# An antibody Fv against a Frankia transport protein

The target is a putative molybdenum transport protein from Frankia (ABC superfamily, ATP-binding; partial sequence).

Target sequence: MFQDYLLFPHLRARDNVAFGLRARLGQSRRHARDRADSWLERFGIGELGDRRPGALSGGQSQRVALARALATEPRLLLLDEPLAALDSTTRGEVRTFLRTVLPTLSAPVLIVTHDPTDAEVLADRTIAFEAGHVVAAGA

Starting Fv, numbered sequentially along each chain: VH: QVQLQQSDAELVKPGASVKISCKASGYKLTGYFMHWAKQKPEQGLEWIGYIKAKYDSTKYNEKFKGKATLTADKSSSTAYMQLNSLTSEDSAVYFCKRGFLEHWGQGTTLTVSS VL: DIQMTQSPASLSVSVGETVTITCRASENINRLLAWYQQKQGKSPQLLVYAATNLADGVPSRFSGSGSGTQYSLKINSLQSEDFGSYYCQHNDPLSQTFGGGTRLEIK

Predicted structure:
Amino acid sequence: MFQDYLLFPHLRARDNVAFGLRARLGQSRRHARDRADSWLERFGIGELGDRRPGALSGGQSQRVALARALATEPRLLLLDEPLAALDSTTRGEVRTFLRTVLPTLSAPVLIVTHDPTDAEVLADRTIAFEAGHVVAAGA
Amino acid sequence: QVQLQQSDAELVKPGASVKISCKASGYKLTGYFMHWAKQKPEQGLEWIGYIKAKYDSTKYNEKFKGKATLTADKSSSTAYMQLNSLTSEDSAVYFCKRGFLEHWGQGTTLTVSS
Amino acid sequence: DIQMTQSPASLSVSVGETVTITCRASENINRLLAWYQQKQGKSPQLLVYAATNLADGVPSRFSGSGSGTQYSLKINSLQSEDFGSYYCQHNDPLSQTFGGGTRLEIK
Repeated sequence: MFQDYLLFPHLRARDNVAFGLRARLGQSRRHARDRADSWLERFGIGELGDRRPGALSGGQSQRVALARALATEPRLLLLDEPLAALDSTTRGEVRTFLRTVLPTLSAPVLIVTHDPTDAEVLADRTIAFEAGHVVAAGA
Repeated sequence: QVQLQQSDAELVKPGASVKISCKASGYKLTGYFMHWAKQKPEQGLEWIGYIKAKYDSTKYNEKFKGKATLTADKSSSTAYMQLNSLTSEDSAVYFCKRGFLEHWGQGTTLTVSS
Repeated sequence: DIQMTQSPASLSVSVGETVTITCRASENINRLLAWYQQKQGKSPQLLVYAATNLADGVPSRFSGSGSGTQYSLKINSLQSEDFGSYYCQHNDPLSQTFGGGTRLEIK
């Protein structure tokens, strides 16, 4: 998911989130806009809908990208190193945000991370890999 | 800190209209949906609808179409609900609420009495 | 339109007992369900969101469970401050439906 988090730079945050709703699900402009706004609101960035990606902080951009990924209600959410590119302050803020939001999702969430803090804070269960093989599994 | 302050209790006659206010502070009114709910004595809560103040766009529970009109004033950060053609069935406590989980106003008691 | 059926409508129990309140949705609501507590003369207070998650500051004696169309709120070891009304809510951001409520009386 976050490997594809590059937002369309010419679209407002709201329009980034609404993209799949309009293009894939055929929703009206008003319906897609209201649904996108509801995701931004749910993620604590409801006031940022008119901003383009260049005017967002790294943490804000991550929230918009997550909202876009979720707006079409995927059957699985994959987070590949979701915090890896963030400075320590932003990393803490986004980790706290993910801790509060991920449990509310109806889709299963798979997180891939090298940081044991991410696994401890965010996961219900963990699987450890070494050299491509499972070496531990736990709750 | 998010706060929703509603207008004072109202006592009105049947057939009149009333306008209940909900003043928002601690956030931008335009950034969030404002929901409204009705609670009659000894009865449950009913969702009335929402307004998105940024667009003045609304959605209503079918039961309240024609009864309730939701508006907002961005400059005063205040959402409004107007109730028309009042009857005793409209006597209730009315709440405004930001978003879908938390941040409720304190409630406004409406009494419709002849 | 989604309908929420909550039971029981009222319940009288002693301090220390365990209470279960149920809520049935007319169709799958995908755990978009909240539980609220309301004291007389007060606004509703969030207890549980997303069917199972306790809101901040809610005692661990409260728990939510369920999926699909069937949901429950459980209160273990009831305390005197737990009396009041309880509501489930299908909490879609663009549409909301409340259950009929449960009045919990402590004797």

All structures and binding outcomes here are a model's predictions, and none has been measured in an experiment.

## CDR-H3 and the light-chain loops

The first variant changes F to Y at position 100 of VH, in CDR-H3, and scores above the starting design. Either ring packs against target R42, and VL Y49 loses its contact with target T104. Tyrosine's hydroxyl may suit the polar surroundings of an arginine, but the contacts do not explain the gain. This variant becomes the incumbent, the design on which further mutations are made.

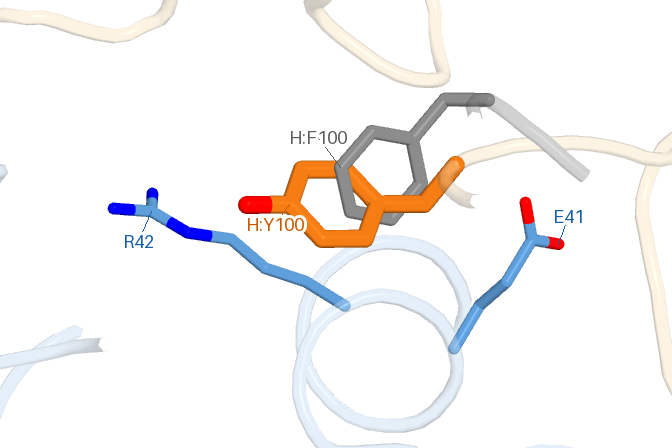
F to Y at VH position 100 beside target E41 and R42, with the old side chain in gray (overlaid on the new pose), the new one in orange and target residues in blue. Throughout, dashed lines are the polar contacts of just the one model drawn; the text follows the consensus of the predictions, so the two can differ.

Changing N to G at position 53 of VL, in CDR-L2, gives a variant about level with the incumbent. The asparagine rests against target T100, whereas glycine, having no side chain, makes no lasting contact. That contact appears to contribute little, and the incumbent stands.

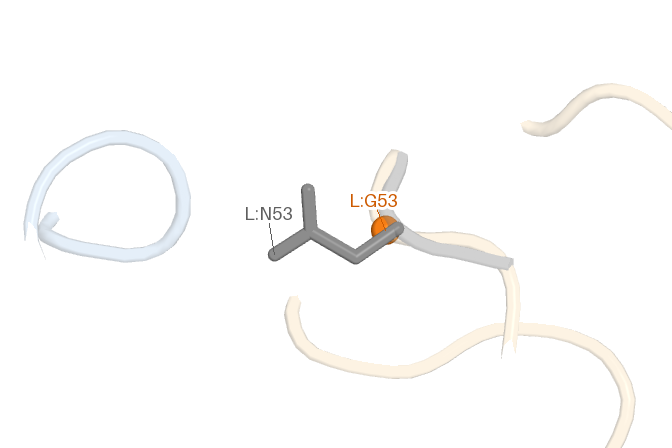
N to G at VL position 53, with the old binder overlaid on the new pose and no target residue near enough to draw.

N to L at position 53 of VL also scores about the same as the incumbent. Leucine is similar in size to asparagine but nonpolar, and it only grazes target T100. It probably buries too little surface to matter, and N53 stays.

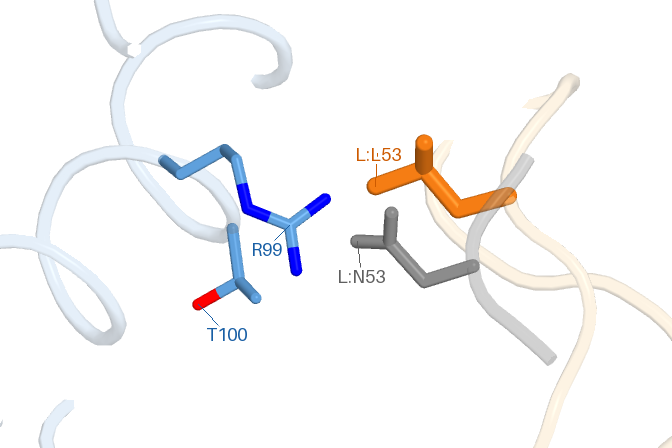
N to L at VL position 53, with target R99 and T100.

In CDR-L3, L to Q at position 94 of VL makes no appreciable difference. Leucine lies against target D34 and R35, while glutamine lies against S38, about a turn along the same helix. One set of contacts seems to substitute for the other, and the incumbent keeps L94.

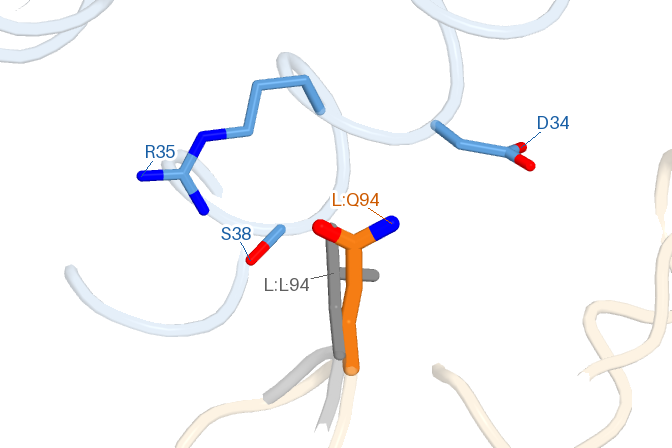
L to Q at VL position 94, with target D34, R35 and S38.

## CDR-H1 and CDR-H2 against acidic residues

With Y to L at position 32 of VH, in CDR-H1, the variant scores above the incumbent and replaces it. Tyrosine packs against target E41, in a helix, and E47, in the following loop. Leucine keeps these contacts and also reaches target G46, perhaps because a compact, branched side chain fits closer to the loop than a flat ring does.

The neighbours adjust too. VH Y100 gains packing against target E41, and VH K52 comes near the similarly charged target R14. A backbone hydrogen bond between VH K28 and target E47 disappears, as does the salt bridge from VL D92 to target R35. A design can therefore improve while giving up polar contacts.

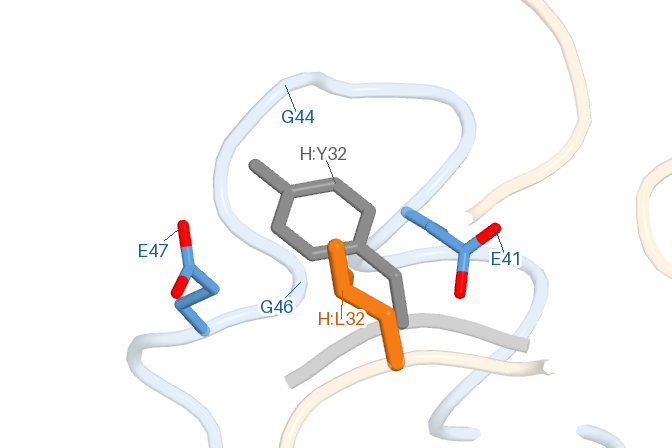
Y to L at VH position 32, with target E41, G44, G46 and E47.

In CDR-H2, K to H at position 52 of VH scores below the incumbent. Although the lysine sits near target R14, it packs against target D37 and forms a salt bridge with it. Histidine retains the packing but offers a hydrogen bond in place of the bridge. It is shorter and mostly uncharged at neutral pH, so the result suggests that pairing with D37 outweighs any repulsion from R14. K52 stays.

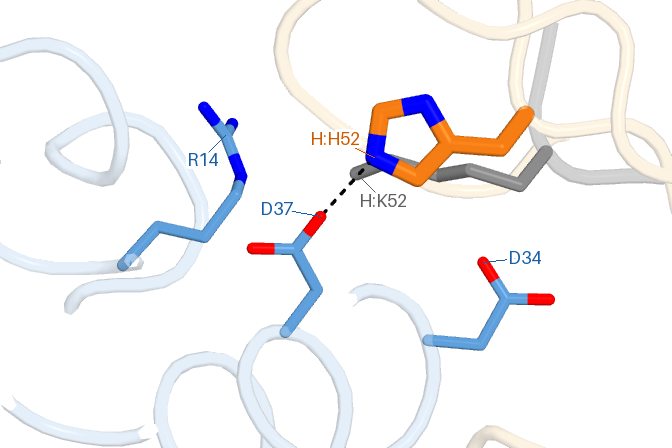
K to H at VH position 52, with target R14, D34 and D37.

Mutating L to K at position 32 of VH puts the variant below the incumbent. A positive charge might seem suited to target E41 and E47, yet lysine packs against them without forming a salt bridge, and the contact with G46 is lost. Fit appears to count for more than charge here, and leucine is retained.

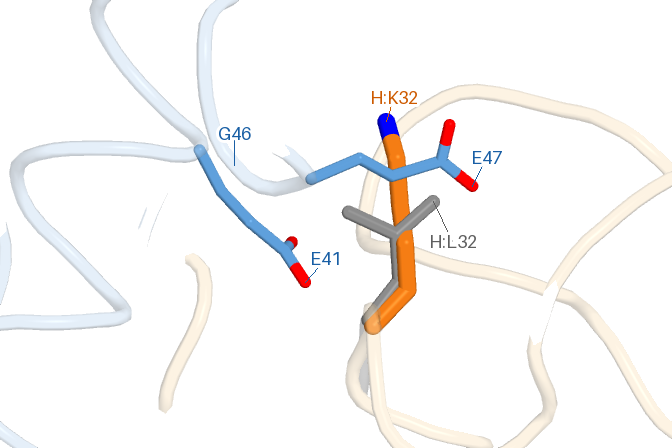
L to K at VH position 32, with target E41, G46 and E47.

## CDR-L2, CDR-L1 and the start of CDR-H1

The variant with N to T at position 53 of VL is roughly on a par with the incumbent. In the incumbent's current pose, asparagine only brushes target R99 and T100, whereas threonine forms a hydrogen bond to T100. Such a bond may do little more than replace one to water, and the mutation is not carried forward.

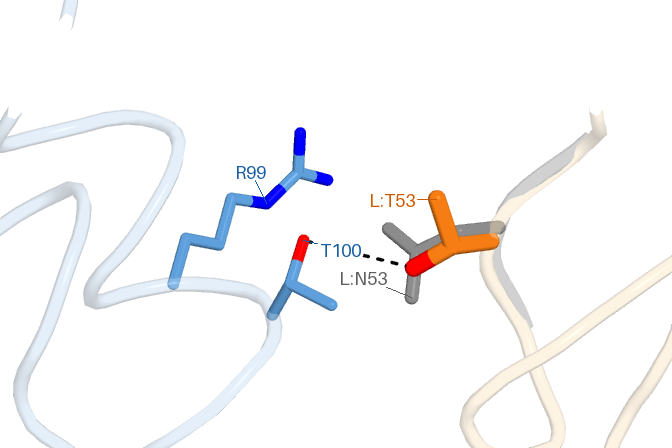
N to T at VL position 53, with target R99 and T100.

In CDR-L1, L to I at position 32 of VL leaves the result essentially unchanged. Leucine touches target R42 and T104, while isoleucine, which branches nearer the backbone, keeps only R42. The T104 contact seems dispensable, though the incumbent remains as it is.

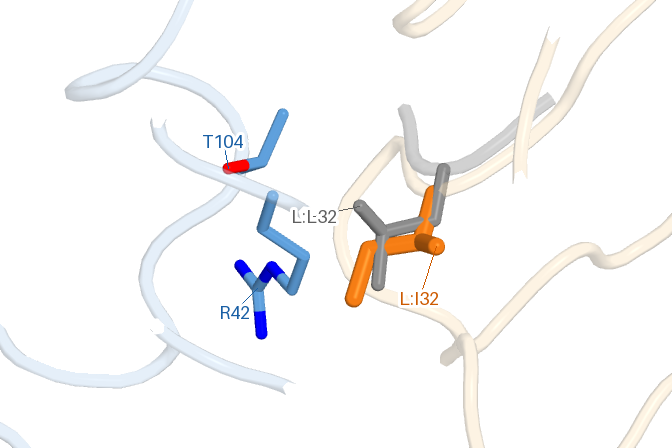
L to I at VL position 32, with target R42 and T104.

Changing Y to D at position 27 of VH, in CDR-H1, drops the variant far below the incumbent. Tyrosine has only a glancing contact with target E47, and aspartate has no stable contact. Further away, VH Y100 loses its packing against target E41, and VL L32 loses T104. The ring may support the shape of CDR-H1, or a negative charge may be unwelcome near this acidic patch. Y27 is kept.

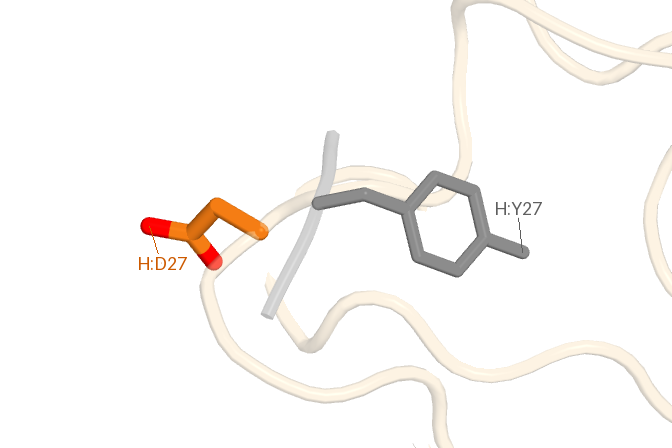
Y to D at VH position 27, with the old binder overlaid on the new pose and no target residue near enough to draw.

## The light chain opposite target R42

In CDR-L3, D to W at position 92 of VL scores above the incumbent. The aspartate, having lost its earlier salt bridge, has no consistent partner on the target. Tryptophan packs against target S38, W39 and R42, and its broad indole ring plausibly covers helix surface that the short aspartate leaves open. Meanwhile VL P93 shifts from target S38 to R35, and VH K52 loses its packing against D37 while keeping the salt bridge. This variant is the new incumbent.

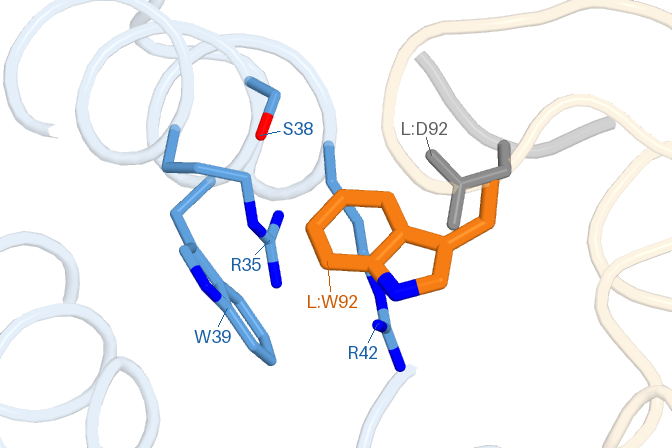
D to W at VL position 92, with target R35, S38, W39 and R42.

L to Y at position 32 of VL comes out below the incumbent. Leucine sits against target R42 and T104, whereas tyrosine merely skims these and W39. New hydrogen bonds link VL N91 to target R42 and VL P93 to S38. However, VH F33 loses packing against target S38 and E41, and VL R31 loses P103. The larger ring may disturb how both chains sit on the target, and leucine stays.

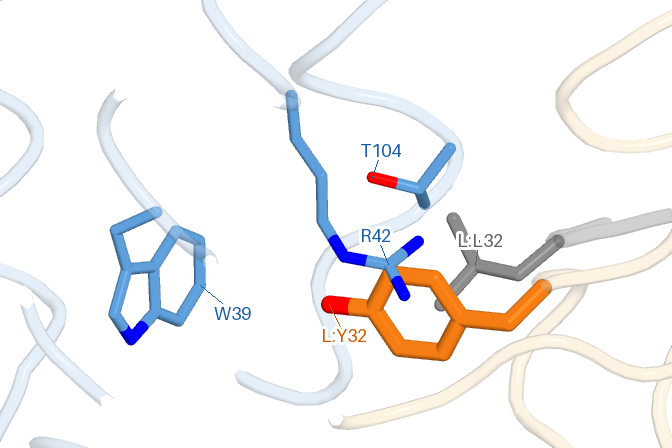
L to Y at VL position 32, with target W39, R42 and T104.

## The heavy-chain loops

A variant carrying Y to K at position 55 of VH, in CDR-H2, scores far below the incumbent. Tyrosine hydrogen-bonds to target R14 and packs against R14 and R33. Lysine gives this up and places a positive charge near R33. VH K52 gains a salt bridge to target D34, but VH L32 loses E41 and E47, and VH F33 loses its backbone hydrogen bond to E41. Lost ring packing and charge repulsion probably both contribute, and Y55 remains.

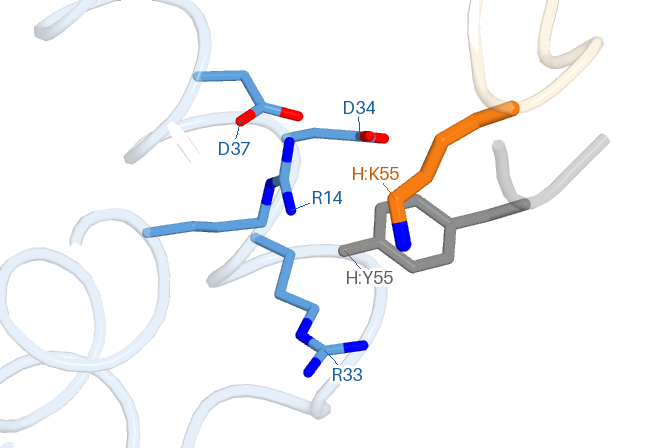
Y to K at VH position 55, with target R14, R33, D34 and D37.

In CDR-H3, R to F at position 98 of VH also lands far below the incumbent. Arginine scarcely reaches target E47, and phenylalanine holds no contact, so direct interactions do not explain the drop. Elsewhere, packing is lost between VH L32 and target E47, VH F33 and E41, and VH K54 and D50. New contacts from VH Y27, K52 and Y100 do not compensate. The arginine, which is retained, may help organize the loops from the base of CDR-H3.

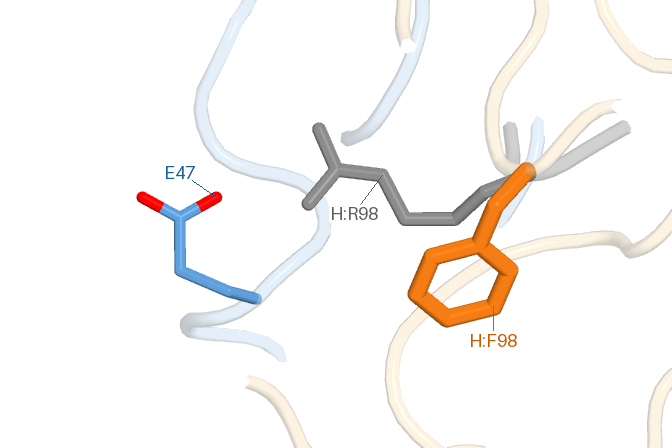
R to F at VH position 98, with target E47.

With F to V at position 33 of VH, in CDR-H1, the variant falls far below the incumbent. Phenylalanine lies along the target helix against D34, D37, S38 and E41, and makes a backbone hydrogen bond to E41. The valine variant cannot be placed reliably on the target, so its contacts are unknown. Valine is probably too small to span this surface, and F33 stays.

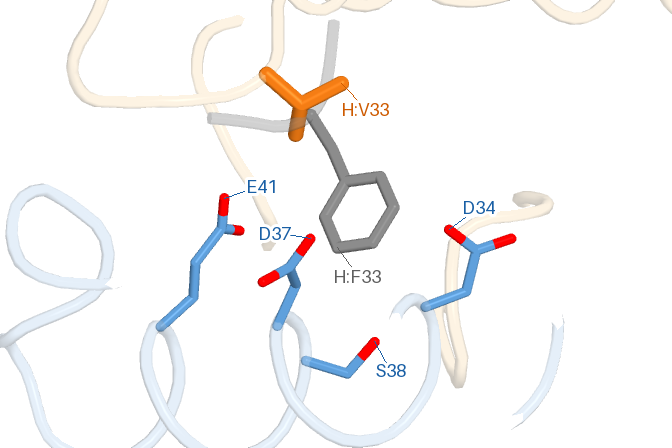
F to V at VH position 33, with target D34, D37, S38 and E41.

L to Y at position 32 of VH restores the starting residue and scores below the incumbent. Tyrosine touches target E41 and E47 but not G46, and VH Y100 loses its packing against E41. VH K28 regains its backbone hydrogen bond to target E47, and VH K52 its packing against D37, without making up the difference. Leucine is thus preferred with or without VL W92, and it is kept.

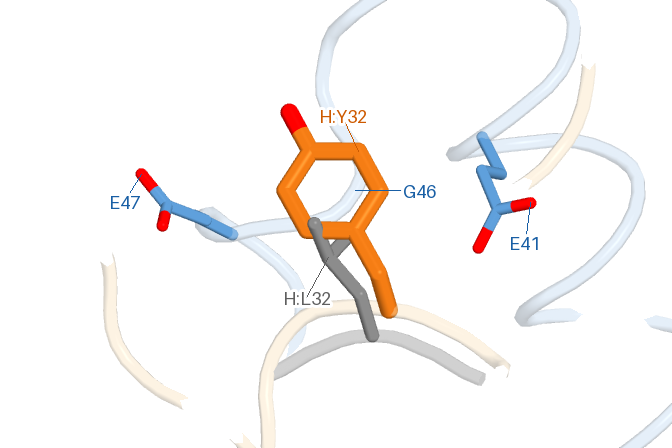
L to Y at VH position 32, with target E41, G46 and E47.

## CDR-L3 opposite target R35

Mutating P to Y at position 93 of VL leaves the variant far below the incumbent. Proline rests against target R35. Tyrosine hydrogen-bonds to target R35 and E73, but the adjacent VL W92 loses S38 and W39, and VH S57 loses its packing against R30. Proline restricts backbone motion and may hold the tryptophan in place, a role the new hydrogen bonds apparently cannot replace.

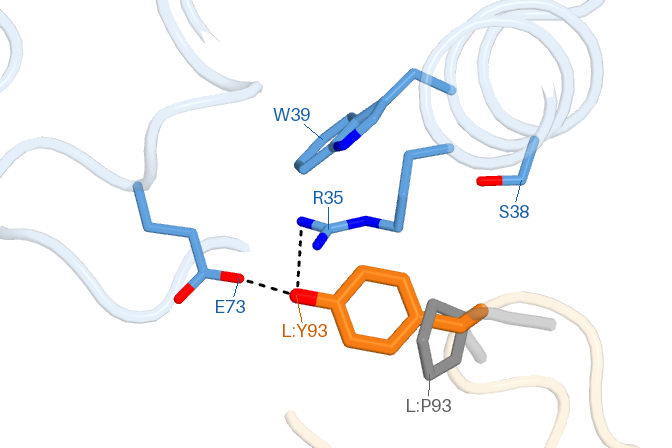
P to Y at VL position 93, with target R35, S38, W39 and E73.

## The interface as a whole

The best design combines F to Y at VH position 100, Y to L at VH position 32 and D to W at VL position 92. It scores far above the starting design, and its interface is predicted with confidence.

Final sequence: VH: QVQLQQSDAELVKPGASVKISCKASGYKLTGLFMHWAKQKPEQGLEWIGYIKAKYDSTKYNEKFKGKATLTADKSSSTAYMQLNSLTSEDSAVYFCKRGYLEHWGQGTTLTVSS VL: DIQMTQSPASLSVSVGETVTITCRASENINRLLAWYQQKQGKSPQLLVYAATNLADGVPSRFSGSGSGTQYSLKINSLQSEDFGSYYCQHNWPLSQTFGGGTRLEIK

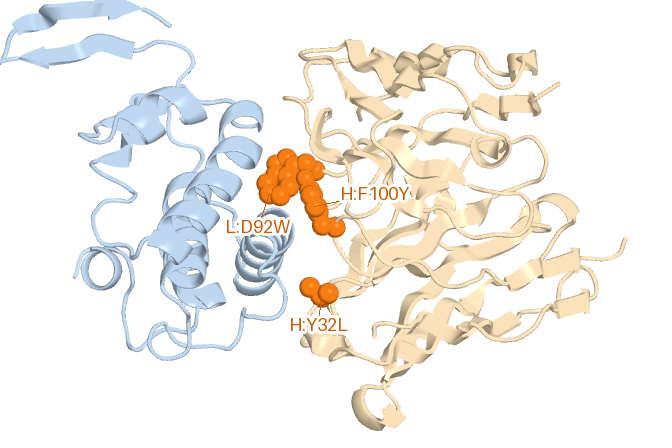
The final complex, with the target in pale blue, the binder in pale orange and the side chains that differ from the start as orange spheres.

The predictions favor a binder that packs closely along the target helix from D34 to R42. Although much of this surface is charged, it takes aromatic side chains at VH F33, VH Y100 and VL W92. Leucine suits VH position 32, beside target G46 and E47, better than tyrosine or lysine does. At VL position 32, against target R42, leucine or isoleucine serves and tyrosine is disfavored.

In CDR-H2, the predictions favor a positive charge at VH K52 to pair with target D37, and a neutral ring at VH Y55 against target R14 and R33, where lysine is best avoided. They also favor keeping VH Y27, VH R98 and VL P93, which touch little of the target but may shape the loops. VL positions 53 and 94 tolerate the substitutions tried without benefit. Mutations that add hydrogen bonds at the expense of packing by VH F33 or VL W92 are predicted to weaken binding.